A site that mixes hydrophobic side chains with exposed backbone and polar groups poses a double problem: a binder has to cover the oily surface while supplying hydrogen bonds to the polar atoms it takes out of water. Here that site belonged to a nuclear transport factor 2 family protein from Roseobacteraceae, and the binder was a nanobody. All structures and binding outcomes were computed, and none was measured.

Target sequence: MEQRTEVVYRYIRALNESDLNTISDLFSDTVVALDPVGTKRIDGRAALLEFFKNGPFTRSIHAELEGQVRLAGNSAAFAFIAHSDGKEMHIIDVFEFDEHNQIAKLLAYWSNANVVNLD

Starting nanobody: QVQLQESGGGLVQAGGSLRLSCAASGRTDSNYDMGWFRQAPGKEREFVAAVQWFWGNKYNADSVKGRFTISRDNAKNTVSLQMNSLKPEDTAVYYCAAFDDSPFEAENVAYWGQGTQVTVSS

Predicted structure:
Amino acid sequence: MEQRTEVVYRYIRALNESDLNTISDLFSDTVVALDPVGTKRIDGRAALLEFFKNGPFTRSIHAELEGQVRLAGNSAAFAFIAHSDGKEMHIIDVFEFDEHNQIAKLLAYWSNANVVNLD
Amino acid sequence: QVQLQESGGGLVQAGGSLRLSCAASGRTDSNYDMGWFRQAPGKEREFVAAVQWFWGNKYNADSVKGRFTISRDNAKNTVSLQMNSLKPEDTAVYYCAAFDDSPFEAENVAYWGQGTQVTVSS
């Protein structure tokens, strides 16, 4: 089992559990995140933790992978669905890993165009 | 279909604080990201802050980072902008905005408010 694929599984579980400690463990202290791509970048682990704490982790969210994690070079790409408040968001993330297999870059692809109302 | 109404603008001395509020009415389902732009005399309208609808993520322009805080009250369908440590260069008309989509740029705004004047004197 590729260690980087396990990082993705841990990330999805962390989203489901609002687990800031796991997020902190998975990401490099010098991480750069675009969440979503097209918005102002987030620099550093501390800023990323605040981003999760004050955003996604204030919601009741259930995340599930769509298909398999795809590995290439120092990167993993994966699709997942996030469910919240009777709606679901379809997301693609790309992680780039550093030499310690921590996430050094996060690119998240989503927008309101990727929301489906569930009833 | 959506109407946006700002409040809370006014005159304040440098270093002071103001809180802007924006109420949305009409067809107000929860699909819009909400934010603020501002326009100073002789300048183009510029992004200030936004809060994403689905995740609740917050975004700020560099010029206001650490001083302005955007928040959203889902129960009242309102968005607020707490402006601290105000400077004369923050003087502008502030517009509430509802975005169809990201990125948070003027061309992605579906609905604009009428604007509220903020004047910061030294």
């Amino acid at each position: 089992m590729e260690q980087r694929t396990e990082v993705v599984y841990r990330y999805i579980r962390a989203l489901n559990e609002s687990d800031l400690n796991t997020i902190s463990d998975l990401f490099s202290d010098t991480v750069v995140a675009l969440d979503p791509v097209g918005t102002k970048r987030i620099d550093g682990r501390a800023a990323l933790l605040e981003f999760f704490k004050n955003g996604p982790f204030t919601r009741s969210i259930h995340a599930e992978l769509e298909g398999q994690v795809r590995l290439a070079g120092n990167s993993a790409a994966f699709a997942f669905i996030a469910h919240s408040d009777g709606k679901e968001m379809h997301i693609i993330d790309v992680f780039e890993f550093d030499e310690h297999n921590q996430i050094a870059k996060l690119l998240a692809y989503w927008s309101n165009a990727n929301v489906v109302n569930l009833d | 279909q959506v109407q946006l109404q700002e409040s809370g603008g006014g005159l304040v001395q440098a270093g002071g604080s103001l809180r802007l509020s924006c109420a949305a009415s009409g067809r107000t389902d929860s699909n819009y990201d909400m934010g603020w732009f501002r326009q100073a005399p002789g300048k183009e309208r510029e992004f200030v802050a936004a809060v994403q609808w689905f995740w609740g993520n917050k975004y700020n322009a560099d010029s206001v980072k650490g001083r302005f805080t955007i928040s959203r009250d889902n129960a009242k369908n309102t968005v607020s902008l707490q402006m601290n440590s105000l400077k004369p260069e923050d003087t502008a008309v502030y517009y509430c905005a509802a975005f169809d989509d990201s990125p948070f740029e003027a061309e992605n705004v579906a609905y604009w408010g009428q604007g509220t004047q903020v004047t910061v004197s030294s």

Residues were numbered sequentially along each chain, without an antibody numbering scheme. In the starting model, the binder's CDR2 loop laid W53, F54 and W55 against a target surface that included P56, I61, A82, K87, M89, W110 and V115. From CDR1, N31 and D33 hydrogen-bonded to target N112. Each variant was made from the running best, initially this design.

## Variant 1: P103R

In CDR3, P103R replaced a proline that only grazed target G38. The edit was predicted to boost binding, and it entered the running best. The arginine found no stable partner in this model, so direct contacts did not explain the gain.

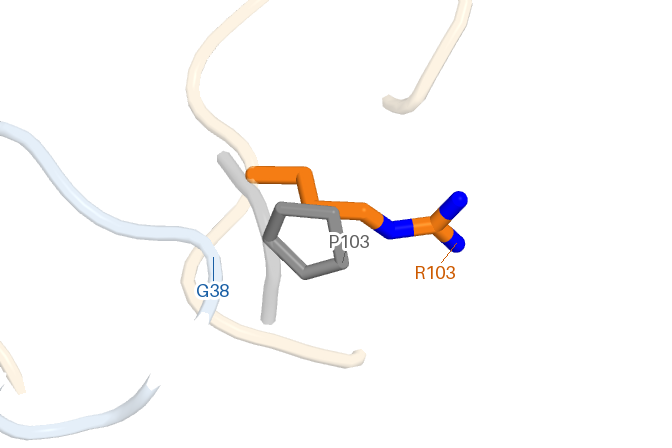
P103R is shown near target G38, with the old side chain gray, the new one orange and target residues blue. Throughout, dashed lines are the polar contacts of just the one model drawn; only those that persist from model to model count as bonds in the text.

## Variant 2: Y32R

Y32R put a positive charge in place of a CDR1 tyrosine that lightly touched target N112. Predicted binding was essentially unchanged, and Y32 stayed. Arginine made the same marginal contact, and a new hydrogen bond from binder N57 to the backbone of target F51 brought no evident net benefit.

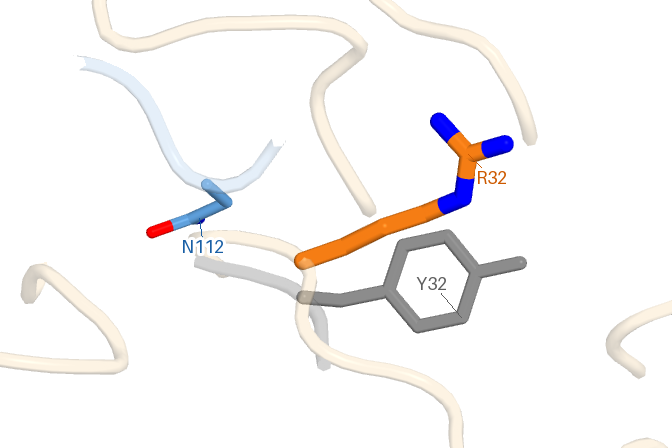
Y32R is shown beside target N112.

## Variant 3: Q52Y

The CDR2 glutamine resting against target W110 became a tyrosine in Q52Y. This was predicted to boost binding greatly, and the variant became the running best.

Y52 also lay against W110, and its broad, rigid ring probably suited the indole better than a flexible amide had. Neighboring contacts shifted too, which may have contributed. Binder W55 gained a backbone hydrogen bond to target R59 and contact with M89, while binder N57 bonded to the backbone of target F51. The gain came despite the loss of binder W53's backbone bond to R59 and the salt bridge between binder D62 and target K40.

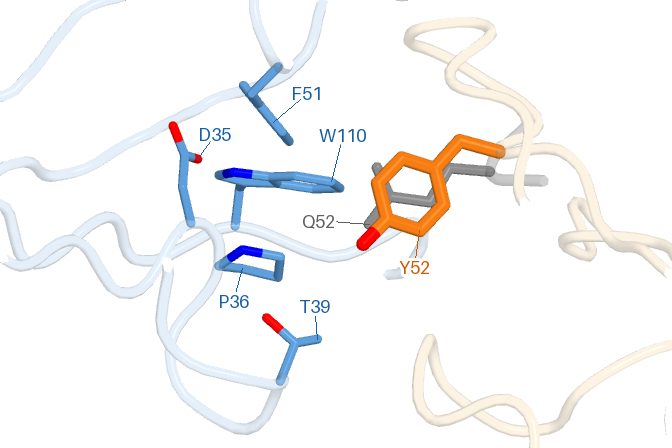
Q52Y is shown among target D35, P36, T39, F51 and W110.

## Variant 4: Y52I+F54Y

Y52I removed the ring lying on target W110. F54Y added a hydroxyl to a phenylalanine that contacted target A82, S84, K87, M89 and V115 and made a backbone hydrogen bond to R59. Together they were predicted to diminish binding sharply, and neither was kept. The nanobody could no longer be placed reliably on the target. Lost aromatic contact and a poorly accommodated hydroxyl were both plausible causes, but the pair could not separate them.

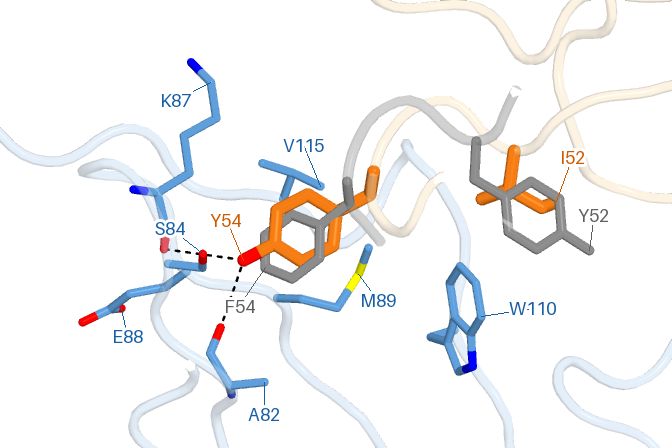
Y52I+F54Y is shown with target A82, S84, K87, M89, W110 and V115.

## Variant 5: Y59M

Y59M exchanged a CDR2 tyrosine for methionine. Y59 had initially contacted target T39 and bonded to the backbone of D35, but in the running best it merely brushed target F51. The exchange was predicted to diminish binding and was dropped. Methionine held no lasting contact with the target. The ring may have helped support the binding surface, since so faint a contact hardly explained the loss.

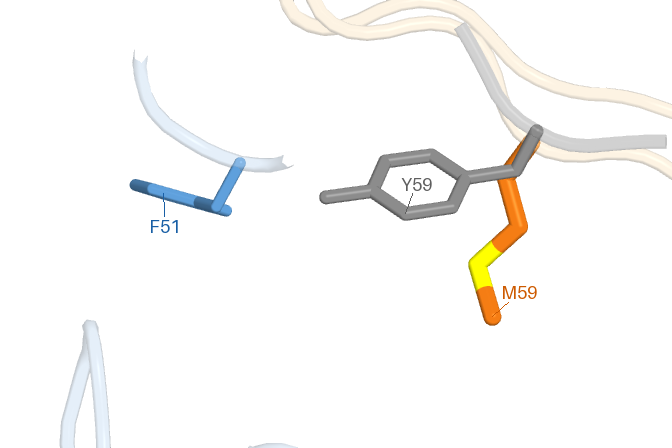
Y59M is shown near target F51.

## Variant 6: N31P+F54L

N31P placed proline at a CDR1 position with a backbone hydrogen bond to target N112, while F54L removed the ring lying among target A82, S84, K87, M89 and V115. Predicted binding was greatly diminished, leaving the running best as it was. No dependable model of the complex emerged. Proline restricts the backbone and lacks an amide hydrogen, and leucine lacks a flat aromatic face, so either edit could have been responsible.

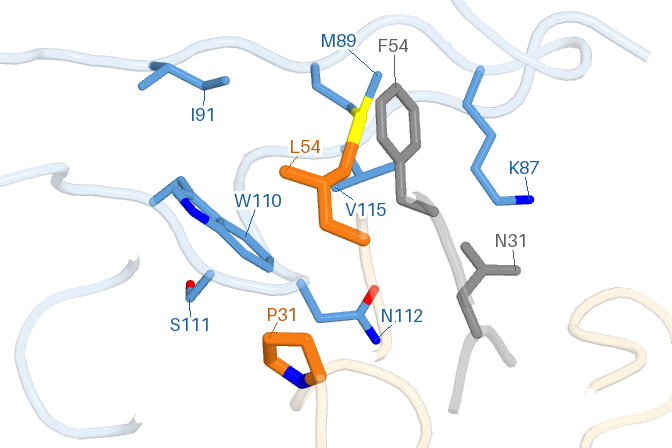
N31P+F54L is shown with target K87, M89, I91, W110, N112 and V115.

## Variant 7: Y59G

Y59G removed the whole side chain that skimmed target F51. It was predicted to diminish binding severely, and tyrosine was retained. Glycine had no persistent target contact, although binder S102 now met target P36. The larger loss than with methionine suggested that bulk at this position steadied CDR2, with glycine's backbone freedom perhaps adding to the cost.

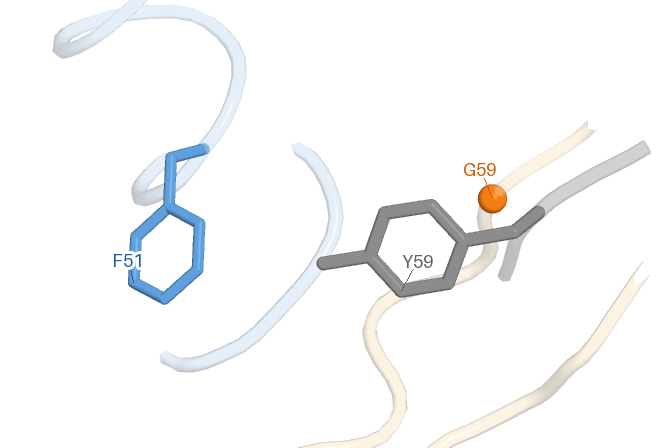
Y59G is shown near target F51.

## Variant 8: F54V

With F54V, a small branched side chain replaced the ring that reached target A82, S84, K87, M89 and V115. This edit alone was predicted to diminish binding greatly, and it was discarded. The binding geometry became too uncertain to read new contacts. Valine is also hydrophobic, so the position probably needed phenylalanine's size and shape as well.

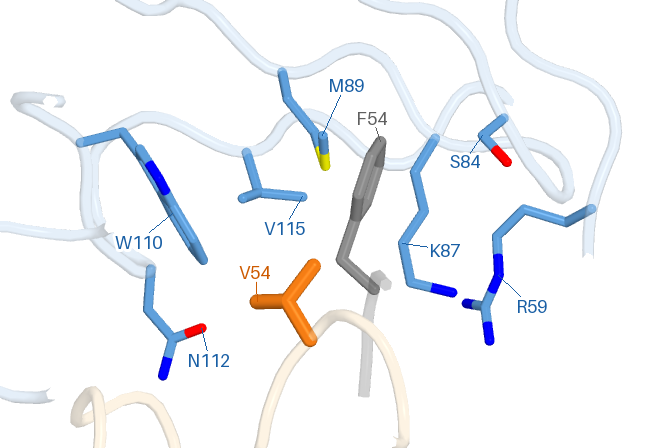
F54V is shown with target R59, S84, K87, M89, W110, N112 and V115.

## Variant 9: Y32R

Y32R was tried again, now with Y52 present and with Y32 still just touching target N112. Once more predicted binding held about level, and the edit was not adopted. Arginine remained at the fringe of N112. A backbone hydrogen bond appeared between binder K58 and target N54, a reminder that an extra modelled bond need not improve a design.

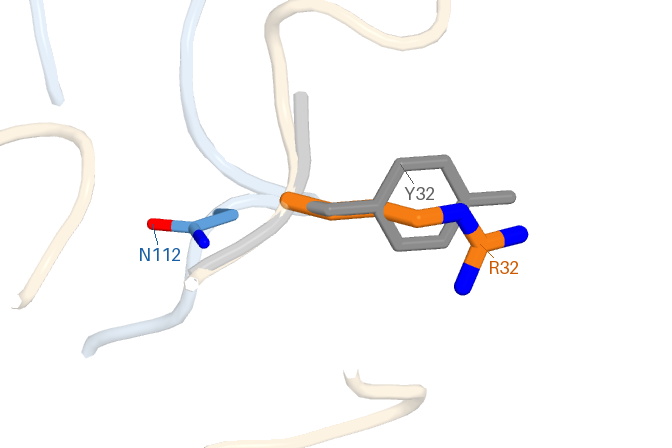
Y32R is shown next to target N112.

## Variant 10: S102H+A106E

Both edits lay in CDR3: S102H replaced a serine in slight contact with target T39, and A106E replaced an alanine with no consistent target contact. The pair was predicted to boost binding, and both were carried forward.

H102 settled against target P36 and W110, E106 had no regular partner, and binder W55 lost its contact with target I91. An imidazole ring can cover proline and tryptophan surfaces that serine is too small to reach, which offered one explanation. Neither edit was tested alone, however, so the credit belonged to the pair.

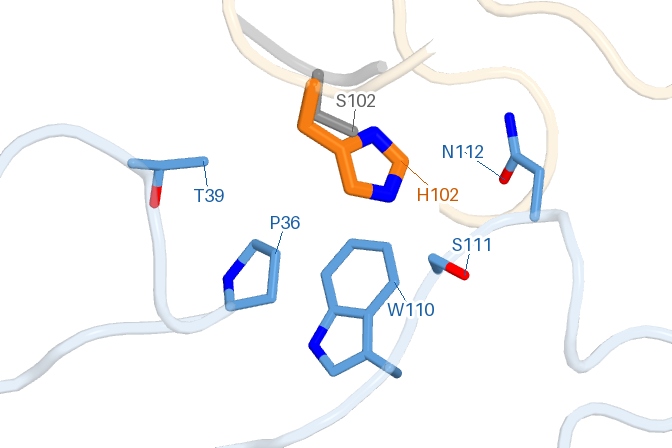
S102H is shown among target P36, T39, W110, S111 and N112.

## Variant 11: Y32F

Y32F took the hydroxyl off the tyrosine bordering target N112. It made little difference to predicted binding, and the running best kept Y32. Phenylalanine made the same glancing contact, suggesting that the hydroxyl had contributed little.

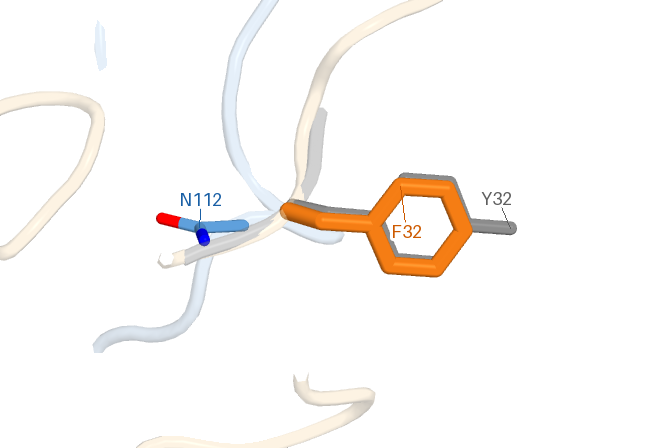
Y32F is shown beside target N112.

## Variant 12: Y52L

In Y52L, leucine replaced the tyrosine lying against target W110. Binding was predicted to diminish, so Y52 stayed. Leucine scarcely reached W110, and the return of contact between binder W55 and target I91 did not compensate. With tyrosine favored over both glutamine and leucine, the likely preference here was for an aromatic face.

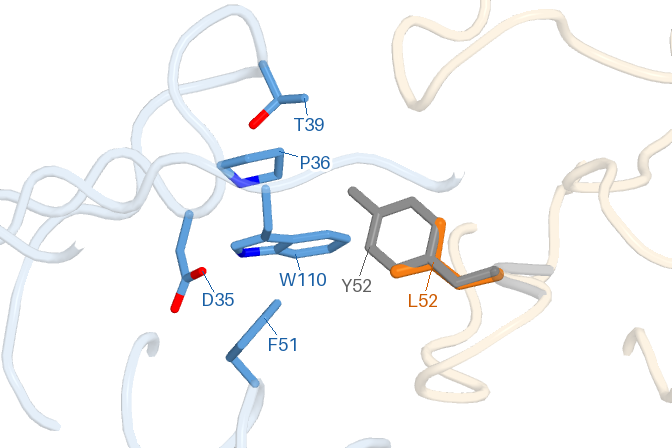
Y52L is shown among target D35, P36, T39, F51 and W110.

## Variant 13: N57T

N57T altered the CDR2 asparagine that both leaned on target F51 and hydrogen-bonded to its backbone. The edit was predicted to diminish binding steeply and was rejected. Threonine preserved the contact with F51 but lost the hydrogen bond, while binder H102 gained contact with target S111. Threonine's hydroxyl sits closer to the main chain than asparagine's amide, and it probably could not span the gap.

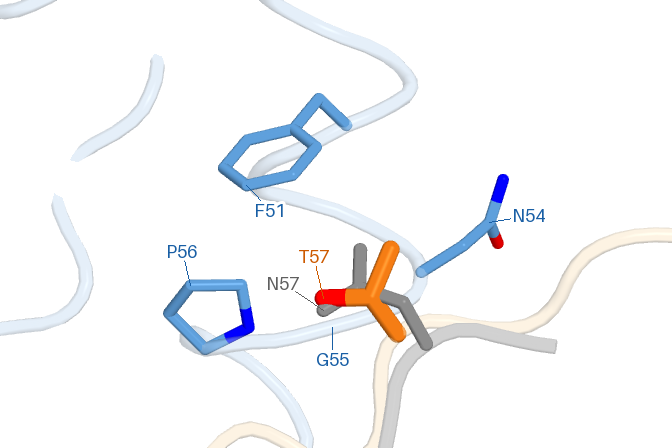
N57T is shown with target F51, N54, G55 and P56.

## Variant 14: D33L

D33L swapped the CDR1 aspartate hydrogen-bonded to target N112 for a nonpolar residue of similar shape. The prediction was for greatly diminished binding, and D33 remained. The complex could not be modelled with confidence. Leucine's side chain cannot accept a hydrogen bond, so it may have left the N112 amide without a needed partner.

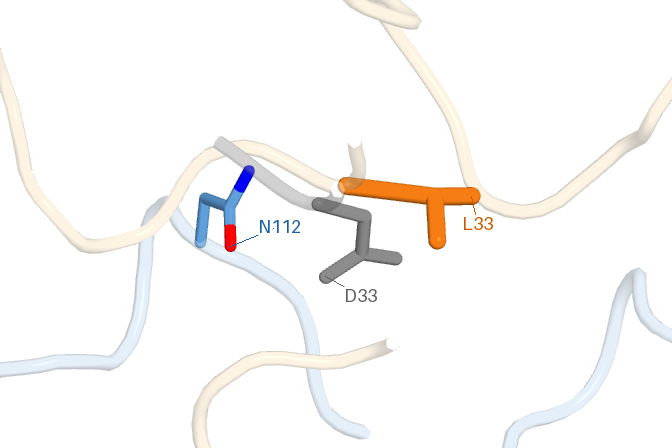
D33L is shown beside target N112.

## Variant 15: W55Q

W55Q replaced the tryptophan that spanned target P56, I61, A82, M89 and W110 and made a backbone hydrogen bond to R59. It was predicted to diminish binding by a wide margin and was set aside. No trustworthy bound arrangement was found. A smaller, polar glutamine was presumably unable to cover this hydrophobic patch as the indole had.

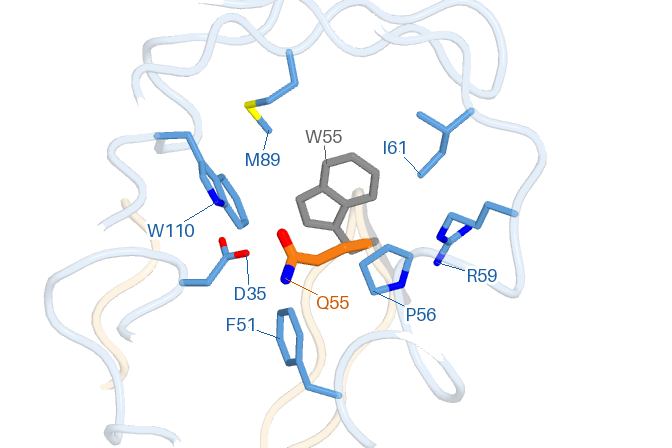
W55Q is shown among target F51, P56, R59, I61, M89 and W110.

## Variant 16: Y32V+N57T

Y32V shortened the residue at the edge of target N112, and N57T again removed the amide bonded to the backbone of target F51. The combination was predicted to diminish binding strongly, and neither edit was kept.

V32 still grazed N112, while T57 touched target F51 and G55 without the hydrogen bond. Binder F54, W55 and H102 added contacts with target A82, I91 and S111, respectively. Since N57T alone had produced a large loss, it was the likely cause, and extra packing apparently could not replace the bond.

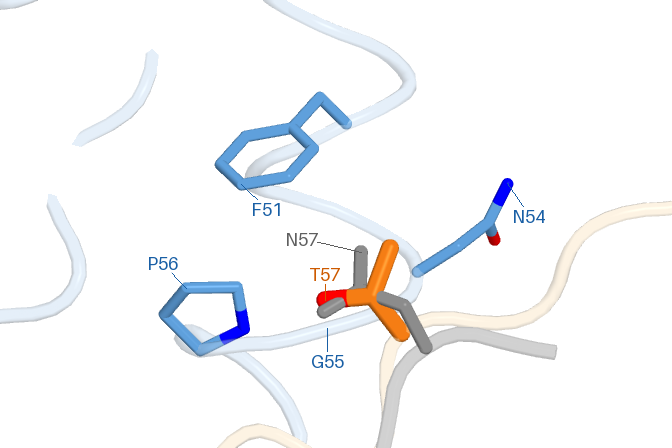
N57T is shown near target F51, N54, G55 and P56.

## Variant 17: N31A

N31A trimmed the CDR1 residue that made a backbone hydrogen bond to target N112. Predicted binding stayed about the same, and N31 was retained. Alanine kept only a faint contact with N112, so both the bond and the amide side chain seemed dispensable. This left open whether proline, with its backbone constraints, would be tolerated alone.

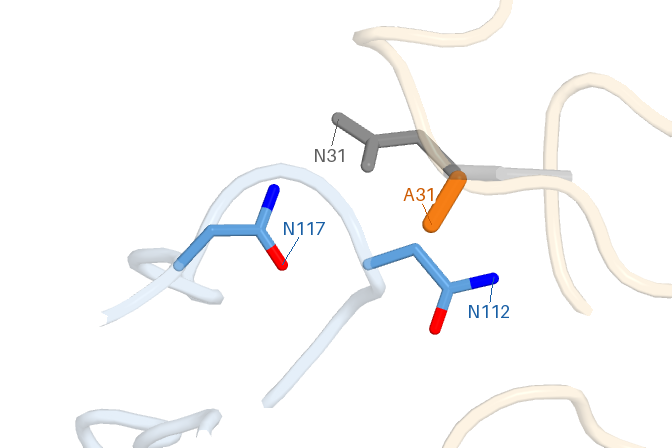
N31A is shown with target N112 and N117.

## The overall best

The best design was variant 10, which carried Q52Y+S102H+P103R+A106E. Together these edits were predicted to boost binding greatly over the start, and the interface was modelled with confidence.

Final nanobody: QVQLQESGGGLVQAGGSLRLSCAASGRTDSNYDMGWFRQAPGKEREFVAAVYWFWGNKYNADSVKGRFTISRDNAKNTVSLQMNSLKPEDTAVYYCAAFDDHRFEEENVAYWGQGTQVTVSS

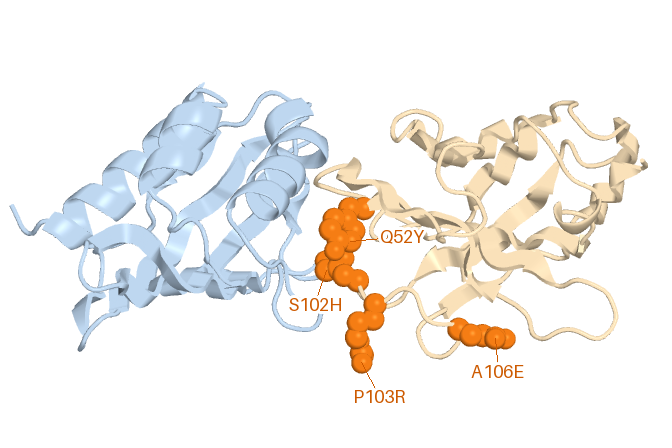
The final complex is shown with the target pale blue, the binder pale orange and the side chains that differ from the start as orange spheres.

## What this target wanted

The predictions favored an aromatic core in the binder's CDR2: Y52 against target W110, F54 against the surface around K87, M89 and V115, and W55 across the hydrophobic patch that included P56 and I61. Binder W53 lay alongside but was never varied. Around this core they favored polar side chains of suitable reach, with binder N57 bonding to the backbone of target F51 and binder D33 to target N112.

In CDR3, the predictions favored H102, lying on target P36 and W110, together with E106. They also favored R103, which rested against target G38 in the final model. Binder position 31 tolerated alanine and position 32 tolerated arginine or phenylalanine, without gain.

The changes to avoid, by these predictions, were replacing the rings at 52, 54 or 55 with smaller nonaromatic side chains, losing the hydrogen bonds at 33 or 57, and stripping the ring from Y59, however light its contact appeared.